# Mutations in an antibody Fv modelled against an iron-only hydrogenase system regulator

The target was a bacterial iron-only hydrogenase system regulator: MEQDEMDSRVAVASIIVEEPDSVAELNDILHEYRDHIIGRMGLPYRERDIFIISVAMDGPQSVISAMTGKIGQLAGVSAKTAYSNV

The starting Fv, with its heavy (HC) and light (LC) chains each numbered sequentially, was: VH: QVQLVQSGAEVKKPGSSVKVSCKASGYTSNNYRISWVRQAPGQGLEWIGGILVIHDIINYNAKFQGRVTITVDKSTTTAYMELSSLRSEDTAVYFCARRWYDPDLGFKEVWGQGTTVTVSS VL: DIQMTQSPSSLSASVGDRVTITCKASQSIYMVLAWYQQKPGKAPKFLIYAAKRLQSGVPDRFSGSGSGTDFTLTISSLQPEDFATYFCQQTYSSLRTFGQGTKLEIK

Backbone model:
């Protein structure tokens, strides 16, 4: 059995975009990882000109960490991940 | 101050390929996007594709997918765009643009001077 | 693909005029829109991102507004150097789509 299949996790990445012009680059990263994304919800908050985004994922922990690491390098974007216990 | 210098004008025959270079000079961050845009004579701007350099994430306009390749040589800070199977409608000025974030000034974007590519029989 | 439609295609104005150029997206791009200025024979110049944020060094007579599908570029008091073609660009999706351009001519 492949190691990645043994390490597969379910997670939710919580993302705050404070620089809206970074959202295009965020979407590029999410697109590259689309095979591991089972759902997403975006909420534009107009009063503060930010985006609040939740991304549900299923895949190897290494893949989830790689995506959130790339996202965290974007200007004005922060991310935190909650992992399922199962 | 960042400047982008592109390679010189090219005259090409249909069916051939062209490779345009775009070299950055001045101090540059390594966290940036390069975009390639063209403008046919008397026409508007058309986005060809781009690369988020730090992550090597490349996107192409579907119109050009299969004919265009974008690469970056990080050691020389030079981006390349190669367009193959050239047609007369590919006659245009080809621009590169570099976008990055300055924590004090916000997003910045600078453009190269453009490279004229003429495709004629 | 997200299409961007500018209006008008061209307009004539005098120095000192207030001018308004509009850009419509075929679907919501929230506020993720850029504006560019281009003079003949020159590369485009980046003016505005995120619909309303001016790039450093752009004169404050330029302003942007809008969200969703409808966007506006305004020049509050036109100067001689402002006669150019203006382009909007959506930067929300991975395909960055330009509007067709609006030519601003001296009257």
């Amino acid at each position: 059995m492949e190691q990645d299949e043994m390490d597969s996790r379910v997670a939710v990445a919580s993302i705050i975009v404070e620089e809206p012009d970074s959202v295009a680059e965020l979407n590029d990263i999410l697109h590259e990882y689309r095979d591991h994304i089972i759902g997403r919800m975006g909420l534009p908050y107009r009063e503060r000109d930010i985006f609040i985004i939740s991304v549900a994922m299923d895949g190897p922990q290494s893949v989830i960490s790689a995506m959130t690491g790339k996202i965290g390098q974007l200007a004005g974007v922060s991310a935190k991940t909650a992992y399922s216990n199962v | 101050q960042v400047q982008l210098v592109q390679s010189g004008a090219e005259v090409k025959k249909p069916g051939s390929s062209v490779k345009v270079s775009c070299k950055a000079s001045g101090y540059t961050s390594n966290n940036y996007r390069i975009s390639w845009v063209r403008q046919a004579p008397g026409q508007g701007l058309e986005w060809i594709g781009g690369i988020l350099v730090i992550h090597d994430i490349i996107n192409y306009n579907a119109k050009f997918q299969g004919r265009v390749t974008i690469t970056v040589d990080k050691s020389t800070t030079t981006a390349y765009m190669e367009l193959s199977s050239l047609r007369s409608e590919d006659t245009a000025v080809y621009f590169c643009a570099r976008r990055w974030y300055d924590p004090d000034l916000g997003f910045k974007e600078v453009w190269g001077q453009g490279t004229t590519v003429t495709v004629s029989s | 693909d997200i299409q961007m439609t500018q209006s008008p295609s061209s307009l004539s104005a005098s120095v000192g005029d207030r001018v308004t150029i509009t850009c419509k997206a075929s679907q919501s791009i929230y506020m993720v829109l850029a504006w560019y200025q281009q003079k003949p024979g020159k590369a485009p110049k980046f003016l505005i991102y995120a619909a309303k944020r001016l790039q450093s060094g752009v004169p404050d007579r330029f302003s942007g507004s809008g969200s969703g599908t409808d966007f506006t570029l305004t020049i509050s008091s036109l100067q001689p150097e402002d006669f150019a073609t203006y382009f909007c660009q959506q930067t929300y999706s991975s395909l960055r789509t330009f509007g067709q351009g609006t030519k601003l001519e001296i009257k």

All structures and mutational effects described here were computational predictions, not measurements.

## HC Leu52Phe + HC Phe107Trp

When HC Leu52Phe + HC Phe107Trp was introduced, the Fv was predicted to bind better than the starting design. In CDR-H2, phenylalanine kept leucine's contact with target Glu25 and also reached target Leu74. In CDR-H3, tryptophan still lay against target Asp21, while adding packing with target Ala75 and a hydrogen bond to target Glu19. Its indole NH offers a donor that phenylalanine lacks, although either enlarged side chain could have supplied the gain. This variant became the running best.

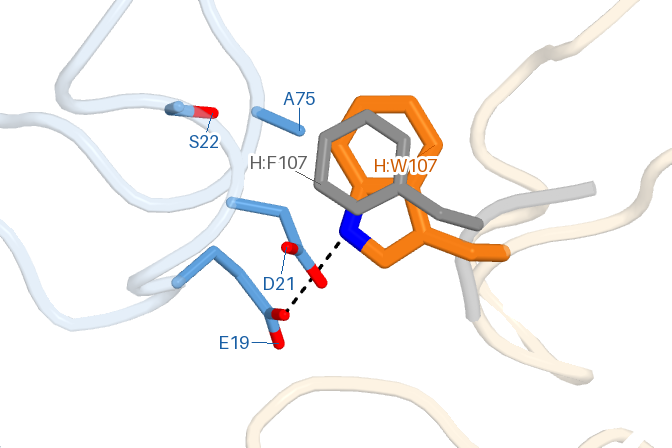
HC Phe107Trp, with the old side chain in gray, the new in orange, and target Glu19, Asp21, Ser22 and Ala75 in blue. Each close-up shows one of several predicted models, with close polar atoms joined by dashes; the discussion ignores those that don't recur across predictions.

## LC Tyr92Arg + LC Ser94Asn

With LC Tyr92Arg + LC Ser94Asn, predicted binding deteriorated sharply versus the running best. In CDR-L3, tyrosine had rested on target Val23 and Phe51, whereas arginine reached only the valine. Asparagine preserved serine's hydrogen bond to target Asp28, but HC Tyr101 lost its bond to target Glu19. Replacing a ring with a charge beside hydrophobic residues was a plausible cost.

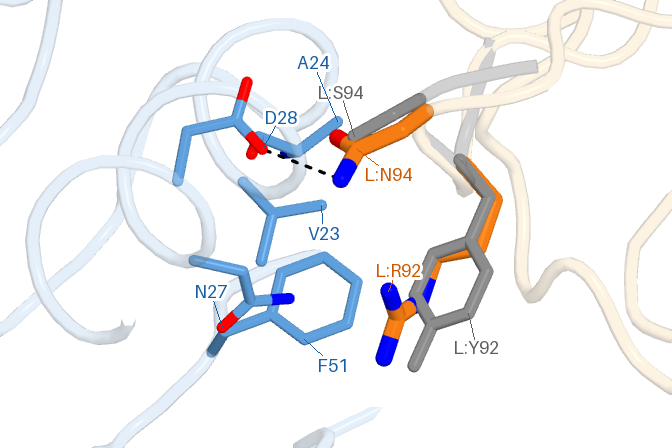
LC Tyr92Arg + LC Ser94Asn with target Val23, Asp28 and Phe51.

## HC Arg33Ile + LC Tyr30Phe

Per the model, HC Arg33Ile + LC Tyr30Phe probably impaired recognition of the target. The CDR-H1 arginine had formed a salt bridge with target Glu25, while the shorter, uncharged isoleucine made no lasting contact. In CDR-L1, phenylalanine covered target Pro44 and Phe51 as tyrosine had, making the HC mutation the likelier cause.

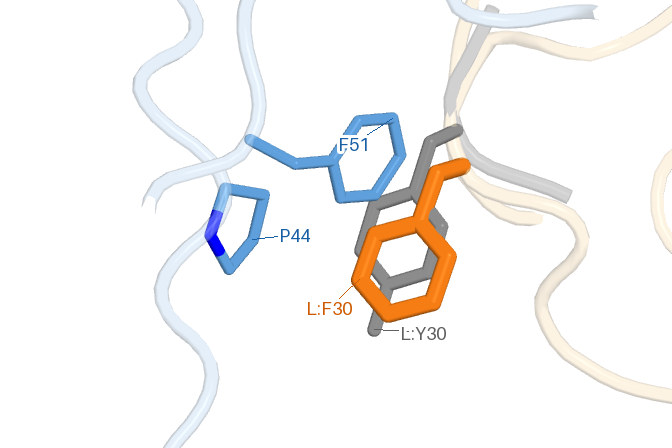
LC Tyr30Phe with target Pro44 and Phe51.

## HC Ile54Thr + LC Tyr92His

Our calculations indicated that HC Ile54Thr + LC Tyr92His disfavored complex formation. Threonine in CDR-H2 only grazed target Gln73, against which isoleucine had packed. Histidine gave up tyrosine's contact with target Phe51 and scarcely reached target Val23. Both replacements were smaller and more polar, so lost packing at either site could explain the decline.

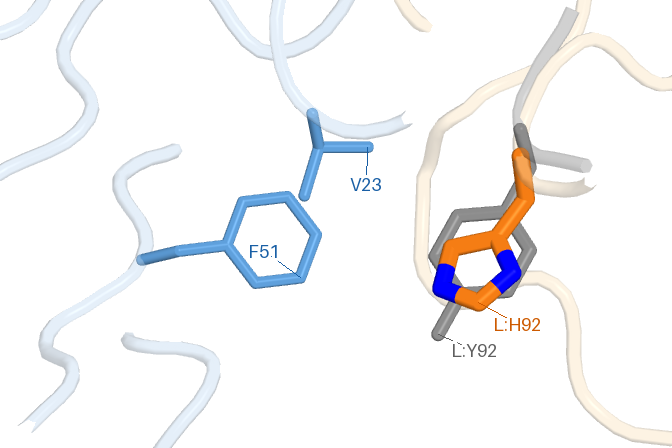
LC Tyr92His with target Val23 and Phe51.

## HC Arg33Tyr + HC Phe52Leu

In essence, HC Arg33Tyr + HC Phe52Leu pushed predicted binding far downward. Tyrosine replaced the salt bridge to target Glu25 with a marginal contact, and the return to leucine removed packing with target Leu74. Both HC positions had engaged that same helical glutamate, so their losses may have compounded.

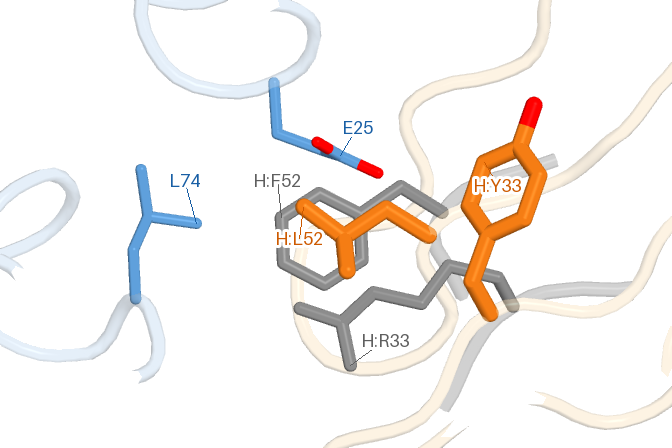
HC Arg33Tyr + HC Phe52Leu with target Glu25 and Leu74.

## HC Asn31Asp + HC Ile57Asn + LC Ser94Gly

With HC Asn31Asp + HC Ile57Asn + LC Ser94Gly in place, the target was expected to be held more weakly. The CDR-H1 asparagine had hydrogen-bonded to the backbone of target Gln73; aspartate, which lacks a side-chain donor, did not. Target Asp28 lost both the packing of the CDR-H2 isoleucine and the hydrogen bond from serine. Any of these losses could have contributed.

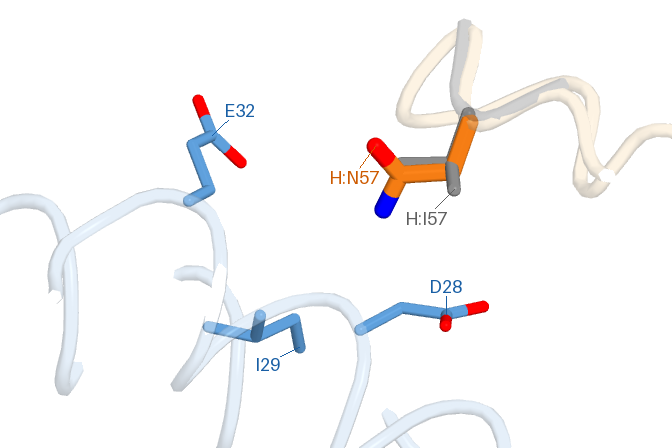
HC Ile57Asn with target Asp28, Ile29 and Glu32.

## HC Trp107Tyr + LC Tyr92Trp

When HC Trp107Tyr + LC Tyr92Trp was introduced, the Fv was predicted to bind far worse. The mutations shrank the ring facing target Glu19, Asp21 and Ala75 and enlarged the one facing target Val23 and Phe51. The complex could not be modelled reliably, leaving the new contacts unknown, but retaining aromatic character at both sites was apparently insufficient.

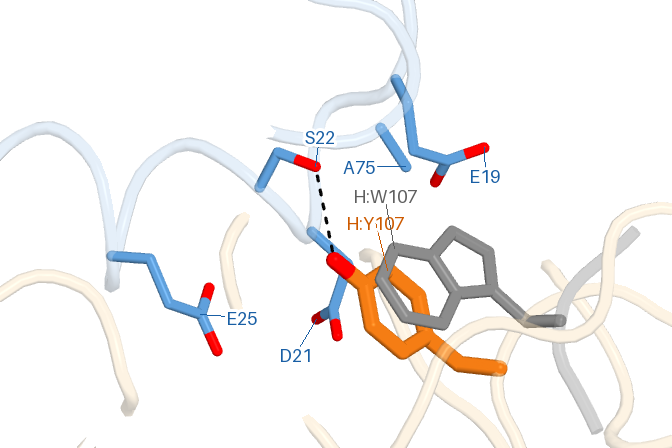
HC Trp107Tyr with target Glu19, Asp21 and Ala75.

## LC Tyr30Met + LC Ser94Lys

With LC Tyr30Met + LC Ser94Lys, modelled binding deteriorated greatly versus the running best. Methionine retained tyrosine's contacts with target Pro44 and Phe51. Lysine, despite its complementary charge, only brushed target Asp28, to which serine had hydrogen-bonded. HC Tyr101 also lost its bond to target Glu19, so weakened polar anchoring was a possible explanation.

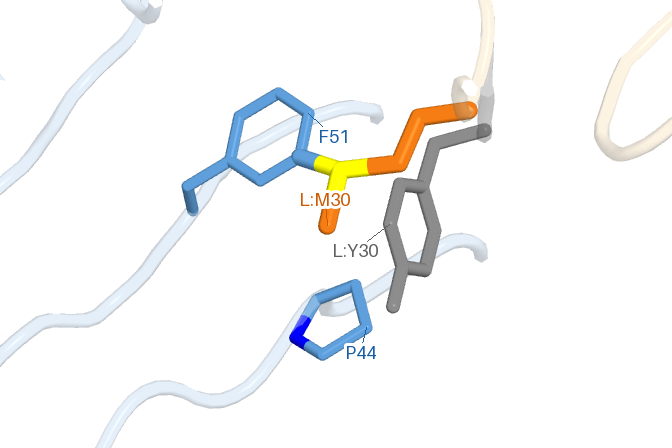
LC Tyr30Met with target Pro44 and Phe51.

## HC Phe52Leu + LC Thr91Asp + LC Tyr92Ile

Per the model, HC Phe52Leu + LC Thr91Asp + LC Tyr92Ile probably impaired recognition severely. The CDR-L3 threonine had hydrogen-bonded to target Asp21, whereas aspartate placed a like charge beside it. Leucine no longer reached target Leu74, and isoleucine lost tyrosine's close fit against target Val23 and Phe51. Repulsion and reduced packing plausibly acted together.

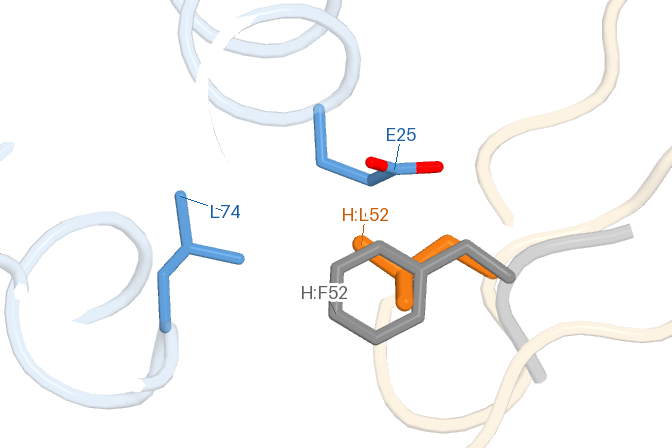
HC Phe52Leu with target Glu25 and Leu74.

## HC Ile54Thr + LC Ser93Ile + LC Ser94Arg

Our calculations indicated that HC Ile54Thr + LC Ser93Ile + LC Ser94Arg strongly disfavored complex formation. Arginine replaced serine's hydrogen bond to target Asp28 with a salt bridge and also engaged target His31, while the neighboring isoleucine found no stable partner. However, threonine loosened the packing with target Gln73, HC Tyr101 lost its bond to target Glu19, and HC Trp107 left target Ala75. These losses may have outweighed the new ion pair.

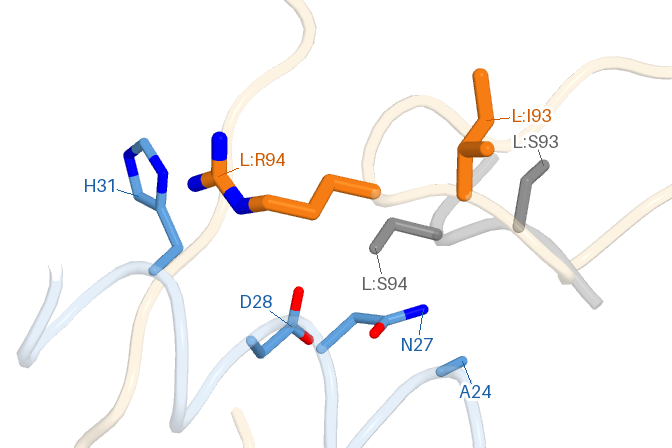
LC Ser93Ile + LC Ser94Arg with target Ala24, Asn27, Asp28 and His31.

## LC Ala50His + LC Ser93Trp

On balance, LC Ala50His + LC Ser93Trp moved predicted binding little either way. Histidine in CDR-L2 kept alanine's contact with target Pro20 but lost its backbone hydrogen bond to target Asp21. Tryptophan, like serine, only skimmed target Ala24. Gains elsewhere, including a salt bridge from LC Arg96 to target Glu25, may have compensated. The running best remained the first variant.

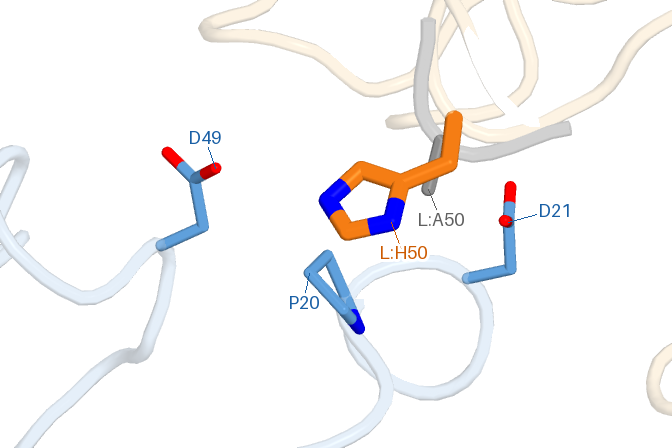
LC Ala50His with target Pro20, Asp21 and Asp49.

## LC Tyr30Phe + LC Met31Ile

With LC Tyr30Phe + LC Met31Ile in place, the target was expected to be held more tightly. Phenylalanine extended its packing beyond target Pro44 and Phe51 to target Tyr45, Arg46, Asp49 and Ile50, a surface formed largely by strands. Isoleucine kept methionine's contacts with target Pro20 and Asp49 but relinquished target Phe51. Because LC Tyr30Phe had gained no contacts when paired with HC Arg33Ile, the shorter neighbor may have made room for the ring to settle. Both mutations entered the running best.

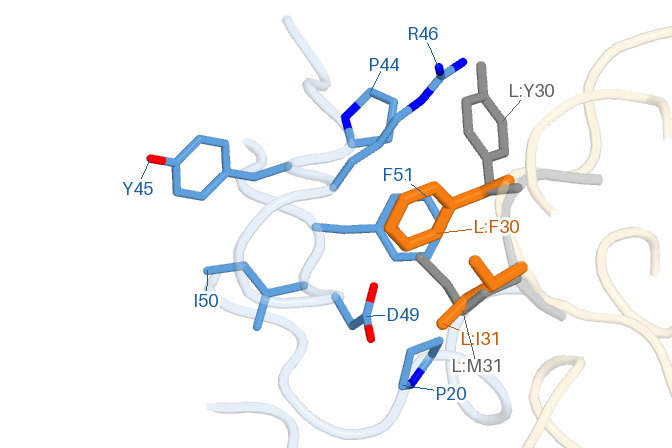
LC Tyr30Phe + LC Met31Ile with target Pro20, Pro44, Tyr45, Arg46, Asp49, Ile50 and Phe51.

## HC Tyr101His + LC Phe30Val + LC Ser94Gly

When HC Tyr101His + LC Phe30Val + LC Ser94Gly was introduced, the Fv was predicted to bind worse. Histidine in CDR-H3 preserved tyrosine's packing but not its hydrogen bond to target Glu19. The small valine reached only target Pro44 and Phe51, and glycine lost serine's bonds to target Ala24 and Asp28. Each mutation removed interactions, so none could be singled out.

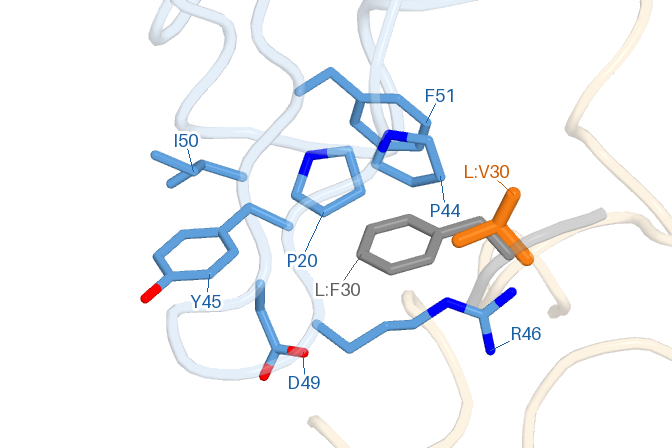
LC Phe30Val with target Pro44, Tyr45, Arg46, Asp49, Ile50 and Phe51.

## HC Ile34Met + HC Asp102Asn + LC Arg96Tyr

With HC Ile34Met + HC Asp102Asn + LC Arg96Tyr, computed binding improved over the running best. Neither HC position, in CDR-H1 and CDR-H3 respectively, made persistent target contact before or after, and the CDR-L3 tyrosine made none either. Target Glu25 lost its salt bridges to LC Arg96 and HC Arg33 but gained a hydrogen bond from HC His55, while HC Phe52 exchanged target Leu74 for target Ala24. These contacts did not clearly explain the improvement. All three mutations were carried forward.

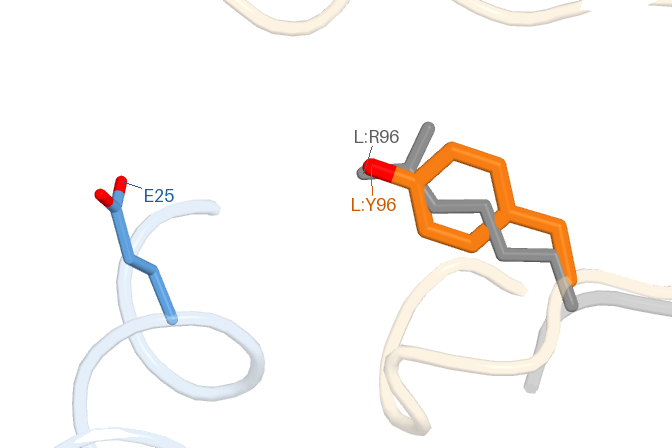
LC Arg96Tyr with target Glu25.

## HC Asn59Asp + LC Tyr49Leu + LC Arg53Glu

Per the model, HC Asn59Asp + LC Tyr49Leu + LC Arg53Glu probably impaired recognition greatly. The CDR-L2 arginine had formed a salt bridge with target Glu19, while the CDR-H2 asparagine and framework tyrosine had lightly touched target Asp28 and Asp21, respectively. No dependable binding arrangement emerged, so repulsion between the new carboxylates and this acidic surface remained an inference.

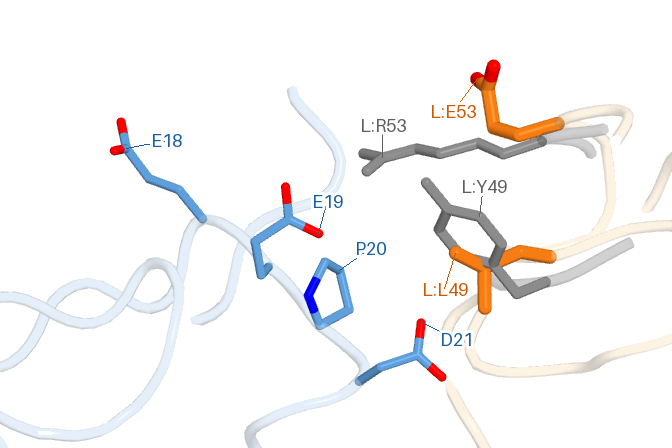
LC Tyr49Leu + LC Arg53Glu, superimposed on the earlier design's pose, with target Glu18, Glu19, Pro20 and Asp21.

## LC Tyr49Phe + LC Ser94Thr

Our calculations indicated that LC Tyr49Phe + LC Ser94Thr disfavored complex formation. Phenylalanine, like tyrosine, stayed at the margin near target Asp21. Threonine lay against target Ala24 and Asp28 but lost serine's hydrogen bond to the latter, perhaps because its extra methyl group turned the hydroxyl away.

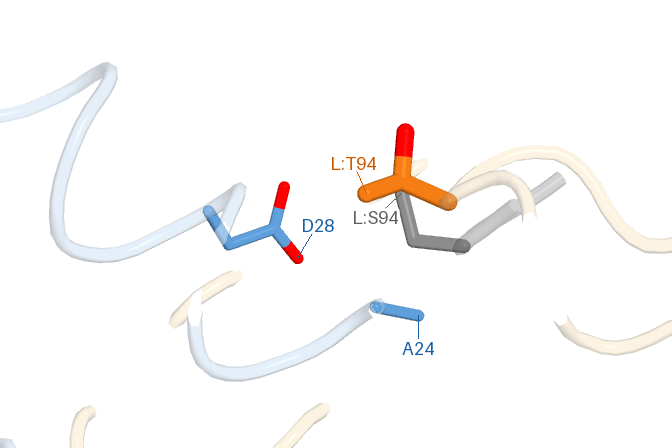
LC Ser94Thr with target Ala24 and Asp28.

## HC Phe52Pro + HC Trp107Leu + LC Ser94Phe

In short, HC Phe52Pro + HC Trp107Leu + LC Ser94Phe drove predicted binding steeply downward. Leucine could not reproduce tryptophan's hydrogen bond to target Glu19, nor could phenylalanine replace serine's to target Asp28. Proline lost contact with target Ala24 and may have reshaped CDR-H2, since HC His55 lost its interactions with target Glu25, Lys70 and Gln73. The running best was unchanged.

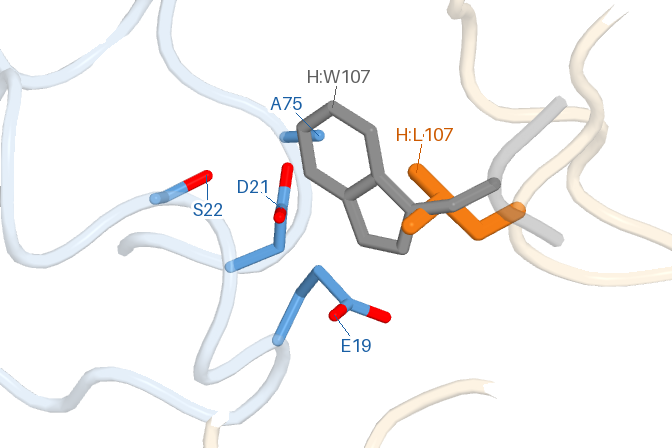
HC Trp107Leu with target Glu19, Asp21, Ser22 and Ala75.

## The resulting design and the target's preferences

The overall best design, predicted to bind far better than the starting Fv, carried HC Ile34Met + HC Leu52Phe + HC Asp102Asn + HC Phe107Trp + LC Tyr30Phe + LC Met31Ile + LC Arg96Tyr.

Its sequence was: VH: QVQLVQSGAEVKKPGSSVKVSCKASGYTSNNYRMSWVRQAPGQGLEWIGGIFVIHDIINYNAKFQGRVTITVDKSTTTAYMELSSLRSEDTAVYFCARRWYNPDLGWKEVWGQGTTVTVSS VL: DIQMTQSPSSLSASVGDRVTITCKASQSIFIVLAWYQQKPGKAPKFLIYAAKRLQSGVPDRFSGSGSGTDFTLTISSLQPEDFATYFCQQTYSSLYTFGQGTKLEIK

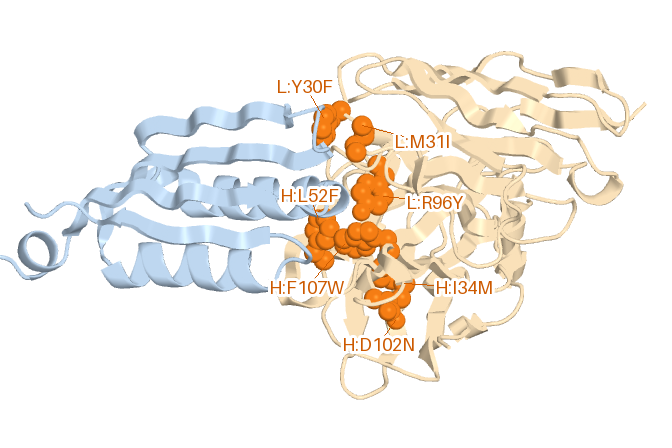
The whole final complex, with the target in pale blue, the Fv in pale orange and side chains differing from the start as orange spheres.

Because mutations were always combined, preferences at individual positions remained inferences. The predictions favored aromatic packing from LC Phe30, beside LC Ile31, on the target's strands, from LC Tyr92 on target Val23 and Phe51, and from HC Phe52 on target Ala24 and Glu25.

Around the target's acidic residues, they favored well-placed donors and positive charges. HC Trp107, HC Tyr101 and LC Arg53 served target Glu19, HC Arg99 and LC Thr91 served target Asp21, and the small hydroxyl side chain of LC Ser94 suited target Asp28. HC Asn31, HC Ile54 and HC His55 added hydrogen bonds and packing at target Gln73.

The predictions disfavored variants that placed carboxylates near the acidic patch, shrank the interfacial rings, or replaced LC Tyr92 or LC Ser94, even conservatively. Extra salt bridges were no guarantee of improvement; the favored designs broadened their aromatic packing while preserving the hydrogen bonds to target Glu19, Asp21 and Asp28.